# A helical minibinder against a bacterial RNase H domain

A lone tyrosine, the only aromatic residue in the site, lies among lysines on a helix of the target, a bacterial RNase H type-1 domain-containing protein. A minibinder of 65 residues meets this surface with two helices joined by a loop.

Target sequence: MIDMVSTNTAKLILHTDGAARGNPGPAGAGGEIRNDDGKLLAEVFEYLGEATNNVAEYKALILTLERALLFNPQEIEVRADSELLVKQLRGEYKVKNEGLKPLYARIKVLAANLKKFEVRHVYRSENAHADELANMAIDAYQSGEPTFGSGPGSDSGTPRAPDQDGFDQESLF

Starting binder: QSGLTFEERFREKFAELKGFFMEEVREAKERLGGPISPEIMALLMRIVYQMTLDELEDEDREARQ

All structures here are computed, and the effect of each substitution is inferred from a predicted complex rather than measured. Each candidate is made from, and compared with, the best design so far, called the parent sequence.

## Helix 1 along the target helix

The first candidate is F21→V/E24→D. In the parent sequence, binder F21 rests on the target's tyrosine, Y104, and on A105. Binder E24 lies against target A105, R106 and V109, forming a salt bridge with the arginine. Next to the parent sequence, this variant is predicted to bind worse, and it cannot be placed reliably on the target. The shorter, less helix-friendly side chains may fall short of their partners, but their effects cannot be separated.

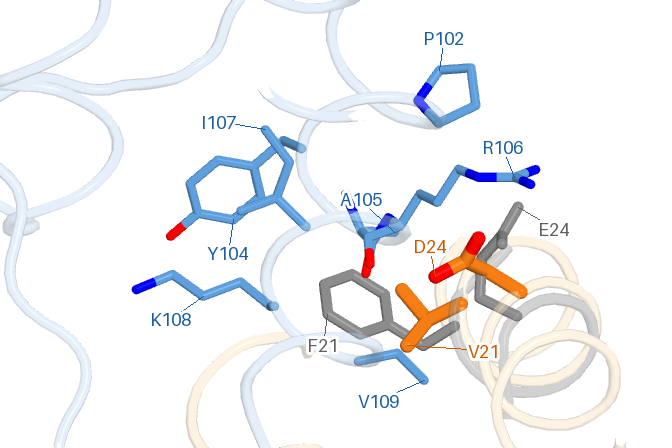
F21→V/E24→D laid onto the parent's pose, with old side chains in gray, new ones in orange and target residues, including Y104, A105, R106 and V109, in blue. These views use one predicted model apiece and draw its polar contacts as dashes; the text follows the consensus of the predictions, so the two can differ.

R31→K changes a binder arginine that pairs with target E66 while sitting near the positive target R106. The complex is expected to hold about as tightly as the parent's, so R31 stays. Lysine remains near R106 but loses the salt bridge, and binder L44 loses contact with target K108. The E66 bridge probably contributes little, as is common for ion pairs exposed to water.

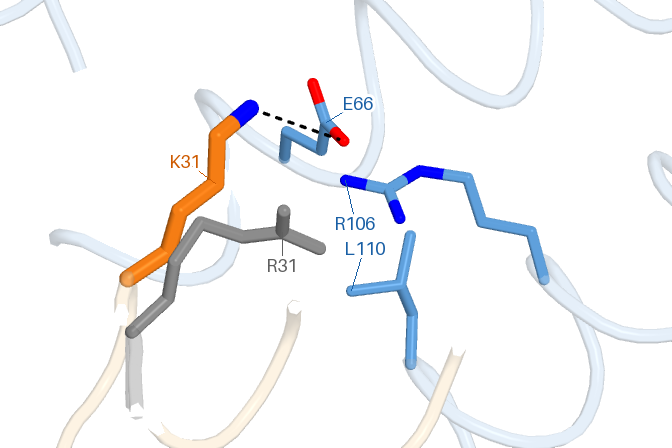
R31→K with target E66, R106 and L110.

E24→H alone replaces the glutamate that spans target A105, R106 and V109. It is a predicted loss for binding, and no dependable bound arrangement emerges. The ring may be too bulky this close to the target helix, although the substitution also removes a charge.

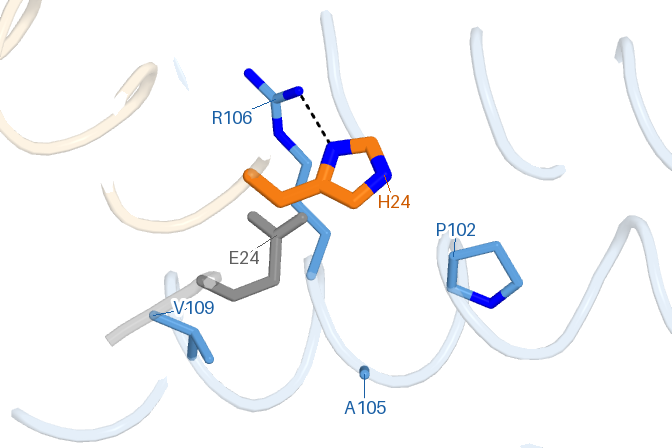
E24→H with target P102, A105, R106 and V109.

## Helix 2 and the lysine patch

A28→V/E55→K alters both helices. Binder A28 only grazes target V109, while E55 forms a salt bridge with target K101, close to the acidic E98. Predicted binding suffers greatly, and the binder's position becomes uncertain. Valine could crowd a tight space, and lysine would face K101 with a repelling charge; either or both may be responsible.

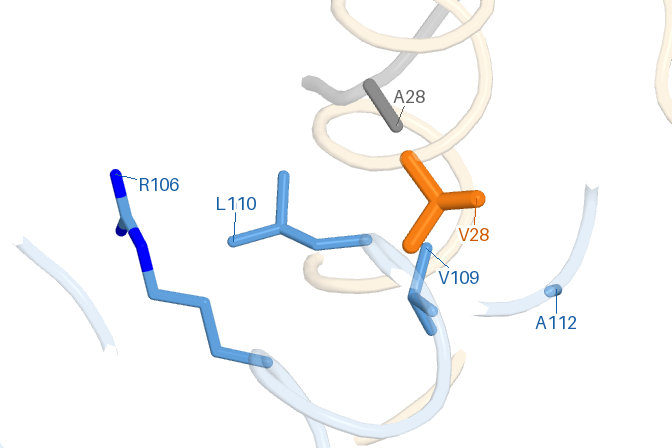
A28→V laid onto the parent's pose, with target R106, V109, L110 and A112.

D58→A removes a helix 2 carboxylate that pairs with K94 and K96 in a target loop and leans against the latter. With alanine in place, the target is predicted to be engaged worse than by the parent sequence. The model leaves the new contacts unresolved, but these lysines plausibly favor an acidic partner.

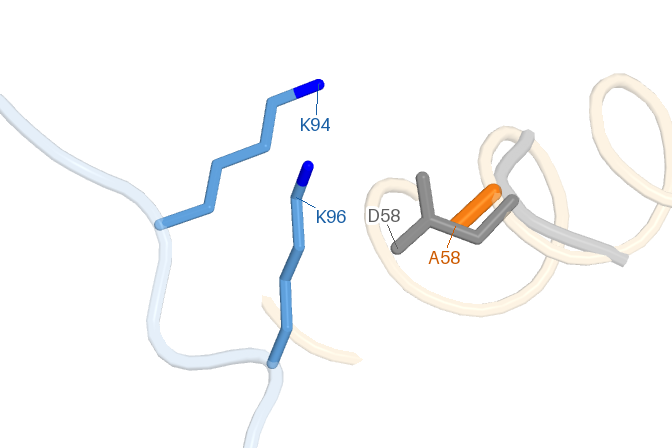
D58→A with target K94 and K96.

In M51→L/R61→Q, the binder's original methionine touches target Y104, and its arginine lies near the like charge of target K94. This variant is computed to bind worse than the parent sequence, with no well-defined placement. Removing a repulsion ought to help, so suspicion falls on branched leucine fitting the tyrosine less well, though neither substitution is tested alone. The starting design remains the parent.

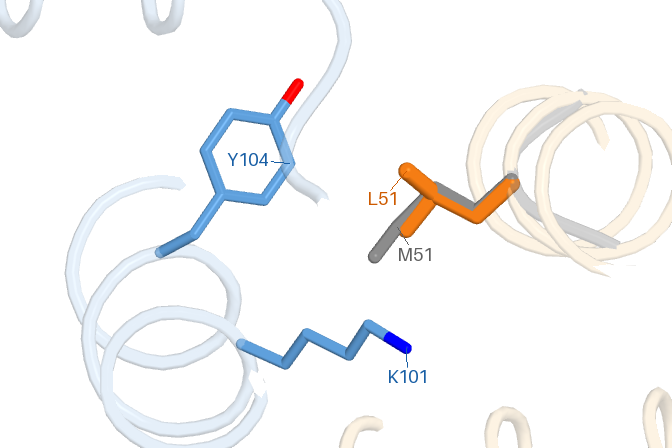
M51→L laid onto the parent's pose, with target K101 and Y104.

## The surface around target V109

I36→F changes a residue in the binder's loop that makes only glancing contact with target V109 and N113. The modelled complex is far tighter than the parent's, and this candidate becomes the parent sequence. Phenylalanine settles against V109. Its larger ring probably reaches across a gap left by isoleucine and shields nonpolar surface from water.

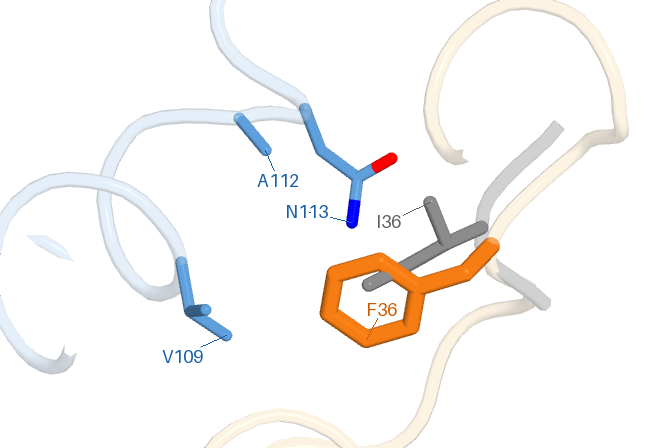
I36→F with target V109, A112 and N113.

F36→A/I40→V trims that ring along with a helix 2 isoleucine that contacts target A112 and N113. The pair is a loss for predicted binding and is set aside. A36 has no lasting contact with the target, and V40 keeps A112 but loses N113. Both changes withdraw nonpolar bulk from the same region, which likely loosens the fit.

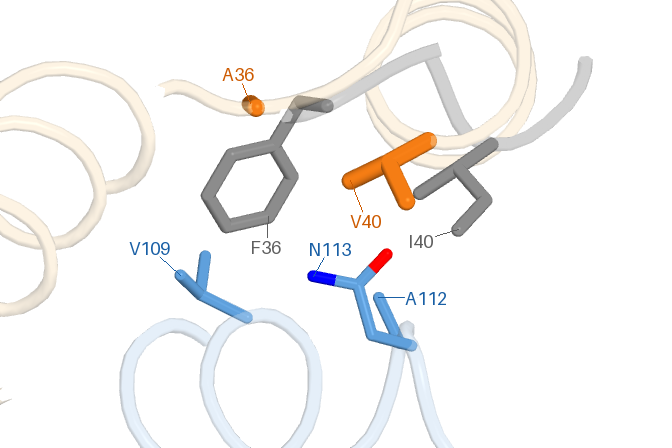
F36→A/I40→V with target V109, A112 and N113.

E24→A reduces to a methyl group the binder glutamate that touches target A105 and V109 and pairs with R106. Predicted binding improves greatly, and A24 joins F36 in the parent sequence. Alanine still contacts R106 and V109, without the salt bridge. Binder F20 now reaches target K101, and binder K13 also comes near that lysine's like charge. A small, helix-favoring residue may let helix 1 seat more snugly, a benefit outweighing the ion pair. This reading also fits the poorer predictions with bulky histidine and, less directly, with aspartate.

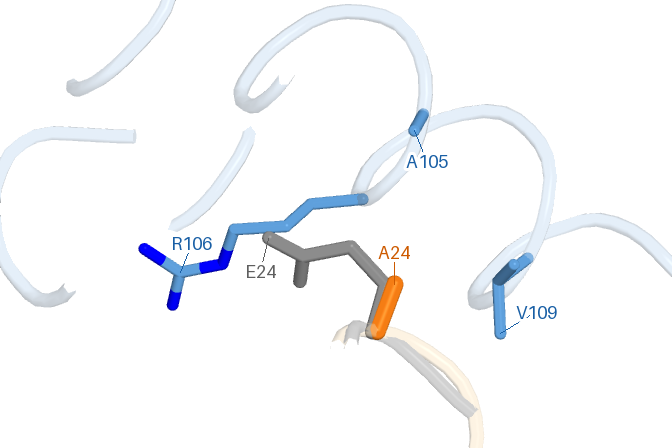
E24→A, with the previous binder laid onto the new pose, beside target A105, R106 and V109.

F36→A/E55→S takes away the binder's ring on target V109 and its salt bridge to target K101. With both substitutions in place, modelled binding is weaker than the parent's. A36 again makes no steady contact, while S55 hydrogen-bonds to K101. Elsewhere, binder F21 loses target Y104, and binder D58 comes to rest against target K96. Losing the ring is a plausible cause, shared with the earlier F36→A candidate, but the lost charge may matter too.

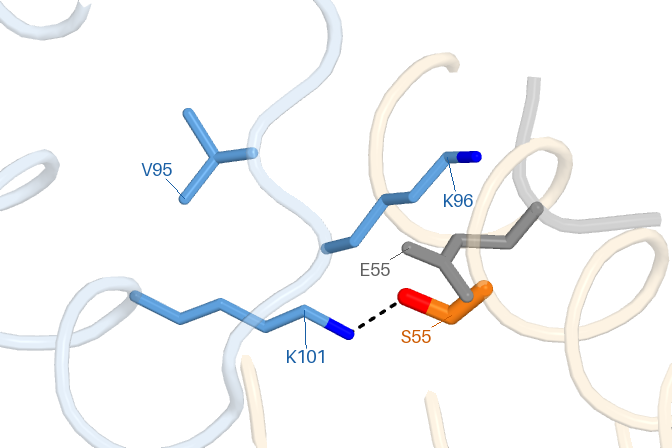
E55→S with target V95, K96 and K101.

## The nonpolar face of helix 1

L32→I moves the branch point of a binder side chain that touches L69 on another target helix. Next to the parent sequence, the variant is predicted to bind about equally well, and L32 is kept. Isoleucine retains L69 and adds target L110, suggesting that either shape serves here and that an added contact need not bring a benefit.

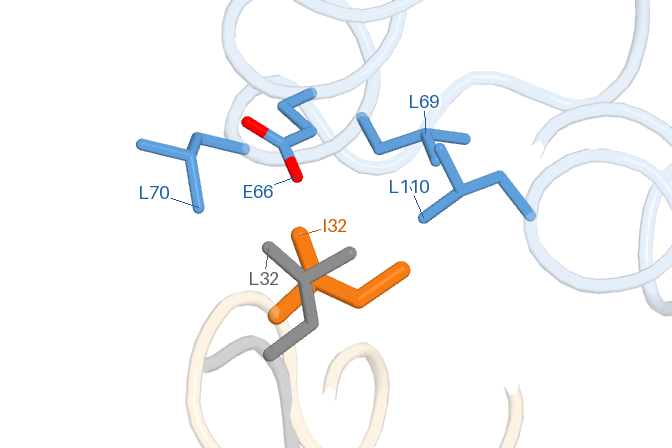
L32→I with target E66, L69, L70 and L110.

F21→A removes the binder ring lying on target Y104 and A105. The complex is predicted to be far weaker than the parent's, and the binder finds no convincing position. This single substitution points to F21 as an anchor, probably because it covers both the tyrosine and the space over the small alanine. The earlier candidate containing V21 is consistent with that view.

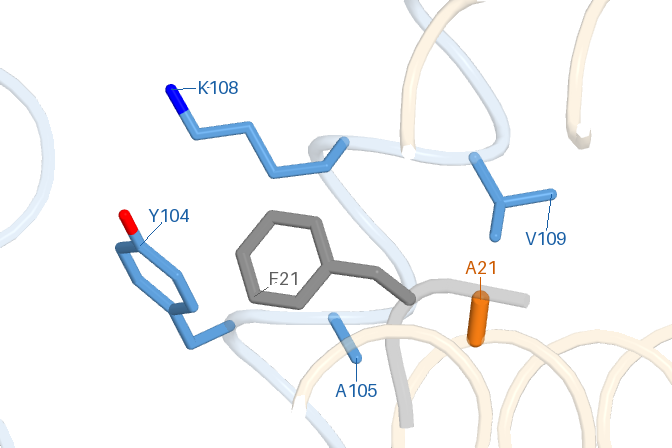
F21→A with target Y104, A105, K108 and V109.

F20→W enlarges the neighboring binder ring, which sits against target K101 and P102. The substitution is a computed loss for binding. Tryptophan keeps the same partners, binder E55 adds close contact with K101, and binder R31 is no longer near target R106. These contacts do not explain the decline.

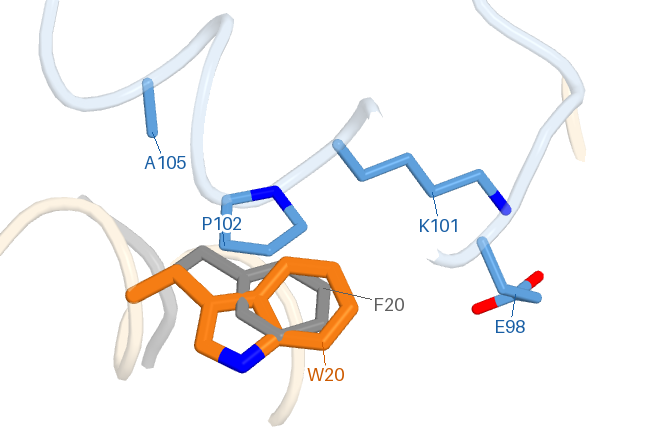
F20→W with target E98, K101, P102 and A105.

F20→V/E27→L shrinks the same ring and replaces the binder glutamate paired with target R106. Predicted binding suffers, leaving the parent sequence unchanged. V20 touches P102 but not K101, L27 lies against R106 without a salt bridge, and binder A24 gains contact with target A105. The shorter reach at position 20, the missing charge at 27, or both could account for the result.

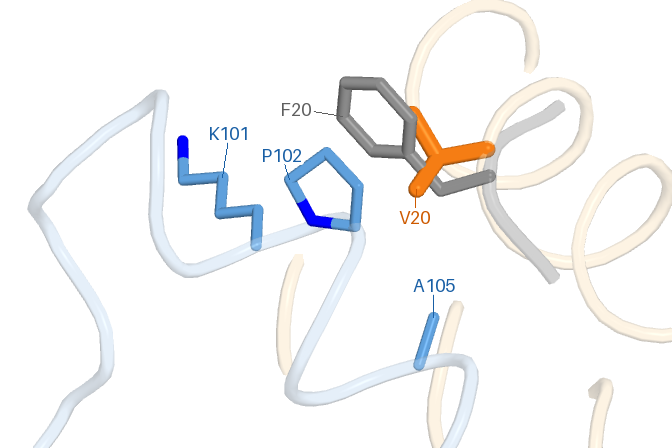
F20→V with target K101, P102 and A105.

## The loop and the middle of helix 2

G34→L/E55→D gives a side chain to a loop glycine that has no persistent target contact, and shortens the binder acid paired with target K101. With these in place, the target is predicted to be engaged better than by the parent sequence, and both are carried forward. L34 meets target L110, while binder P35 settles against target N113 and forms a backbone hydrogen bond to it. Binder L32 leaves target L69. D55 keeps the K101 bridge, though it lies near the acidic target E98. The new loop contacts are a likely source of the gain, but neither substitution is isolated.

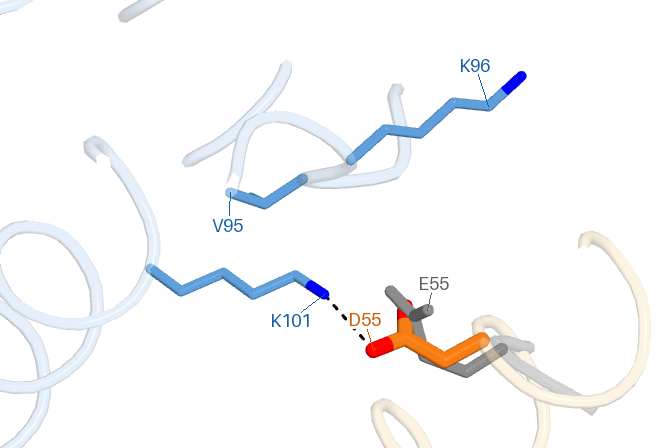
E55→D with target V95, K96 and K101.

M51→Q exchanges the binder methionine on target Y104 for a polar residue of similar length. The variant is expected to bind about as well as the parent sequence, so M51 is retained. Glutamine also rests on Y104. A flexible chain of this reach may matter more than hydrophobicity, which would fit the poorer prediction for the candidate containing L51.

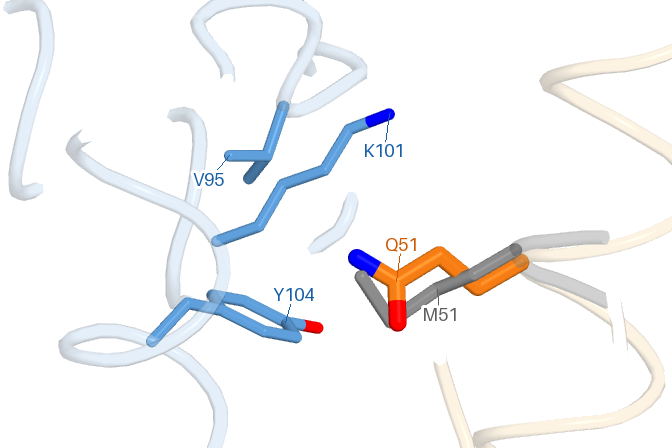
M51→Q with target V95, K101 and Y104.

## The whole interface

The best design carries E24→A/G34→L/I36→F/E55→D. Its interface is modelled with confidence, and it is predicted to bind far better than the starting binder.

Final sequence: QSGLTFEERFREKFAELKGFFMEAVREAKERLGLPFSPEIMALLMRIVYQMTLDDLEDEDREARQ

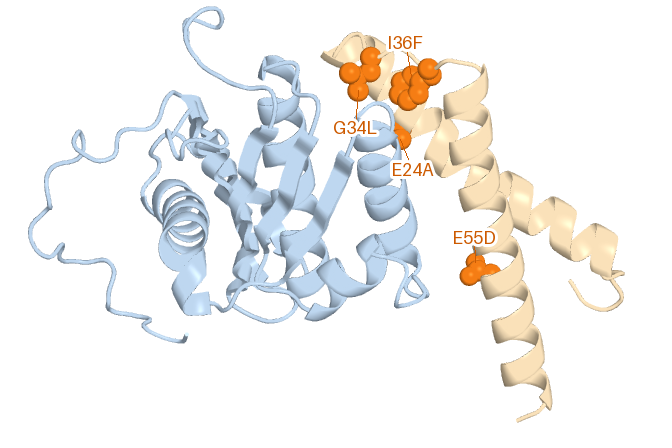
The final complex, with the target in pale blue, the binder in pale orange and side chains that differ from the start as orange spheres.

The predictions favor a binder that covers the target helix from P102 to L110 with closely fitted nonpolar side chains. The clearest preferences are phenylalanine at binder position 21 against target Y104 and A105, phenylalanine at 36 against V109, and a small alanine at 24 facing R106 and V109. Phenylalanine also suits position 20, over K101 and P102, and leucine at 34 against L110 is favored in combination with D55.

Around this core, the predictions favor acids facing the target's basic residues, most clearly binder D58 near K94 and K96. Paired substitutions suggest the same for position 55 opposite K101 and position 27 opposite R106. Binder positions 31, 32 and 51 tolerate lysine, isoleucine and glutamine, respectively. The changes to avoid are stripping the rings from 21 or 36, putting histidine at 24 or tryptophan at 20, and removing or reversing the negative charges that face the lysine patch.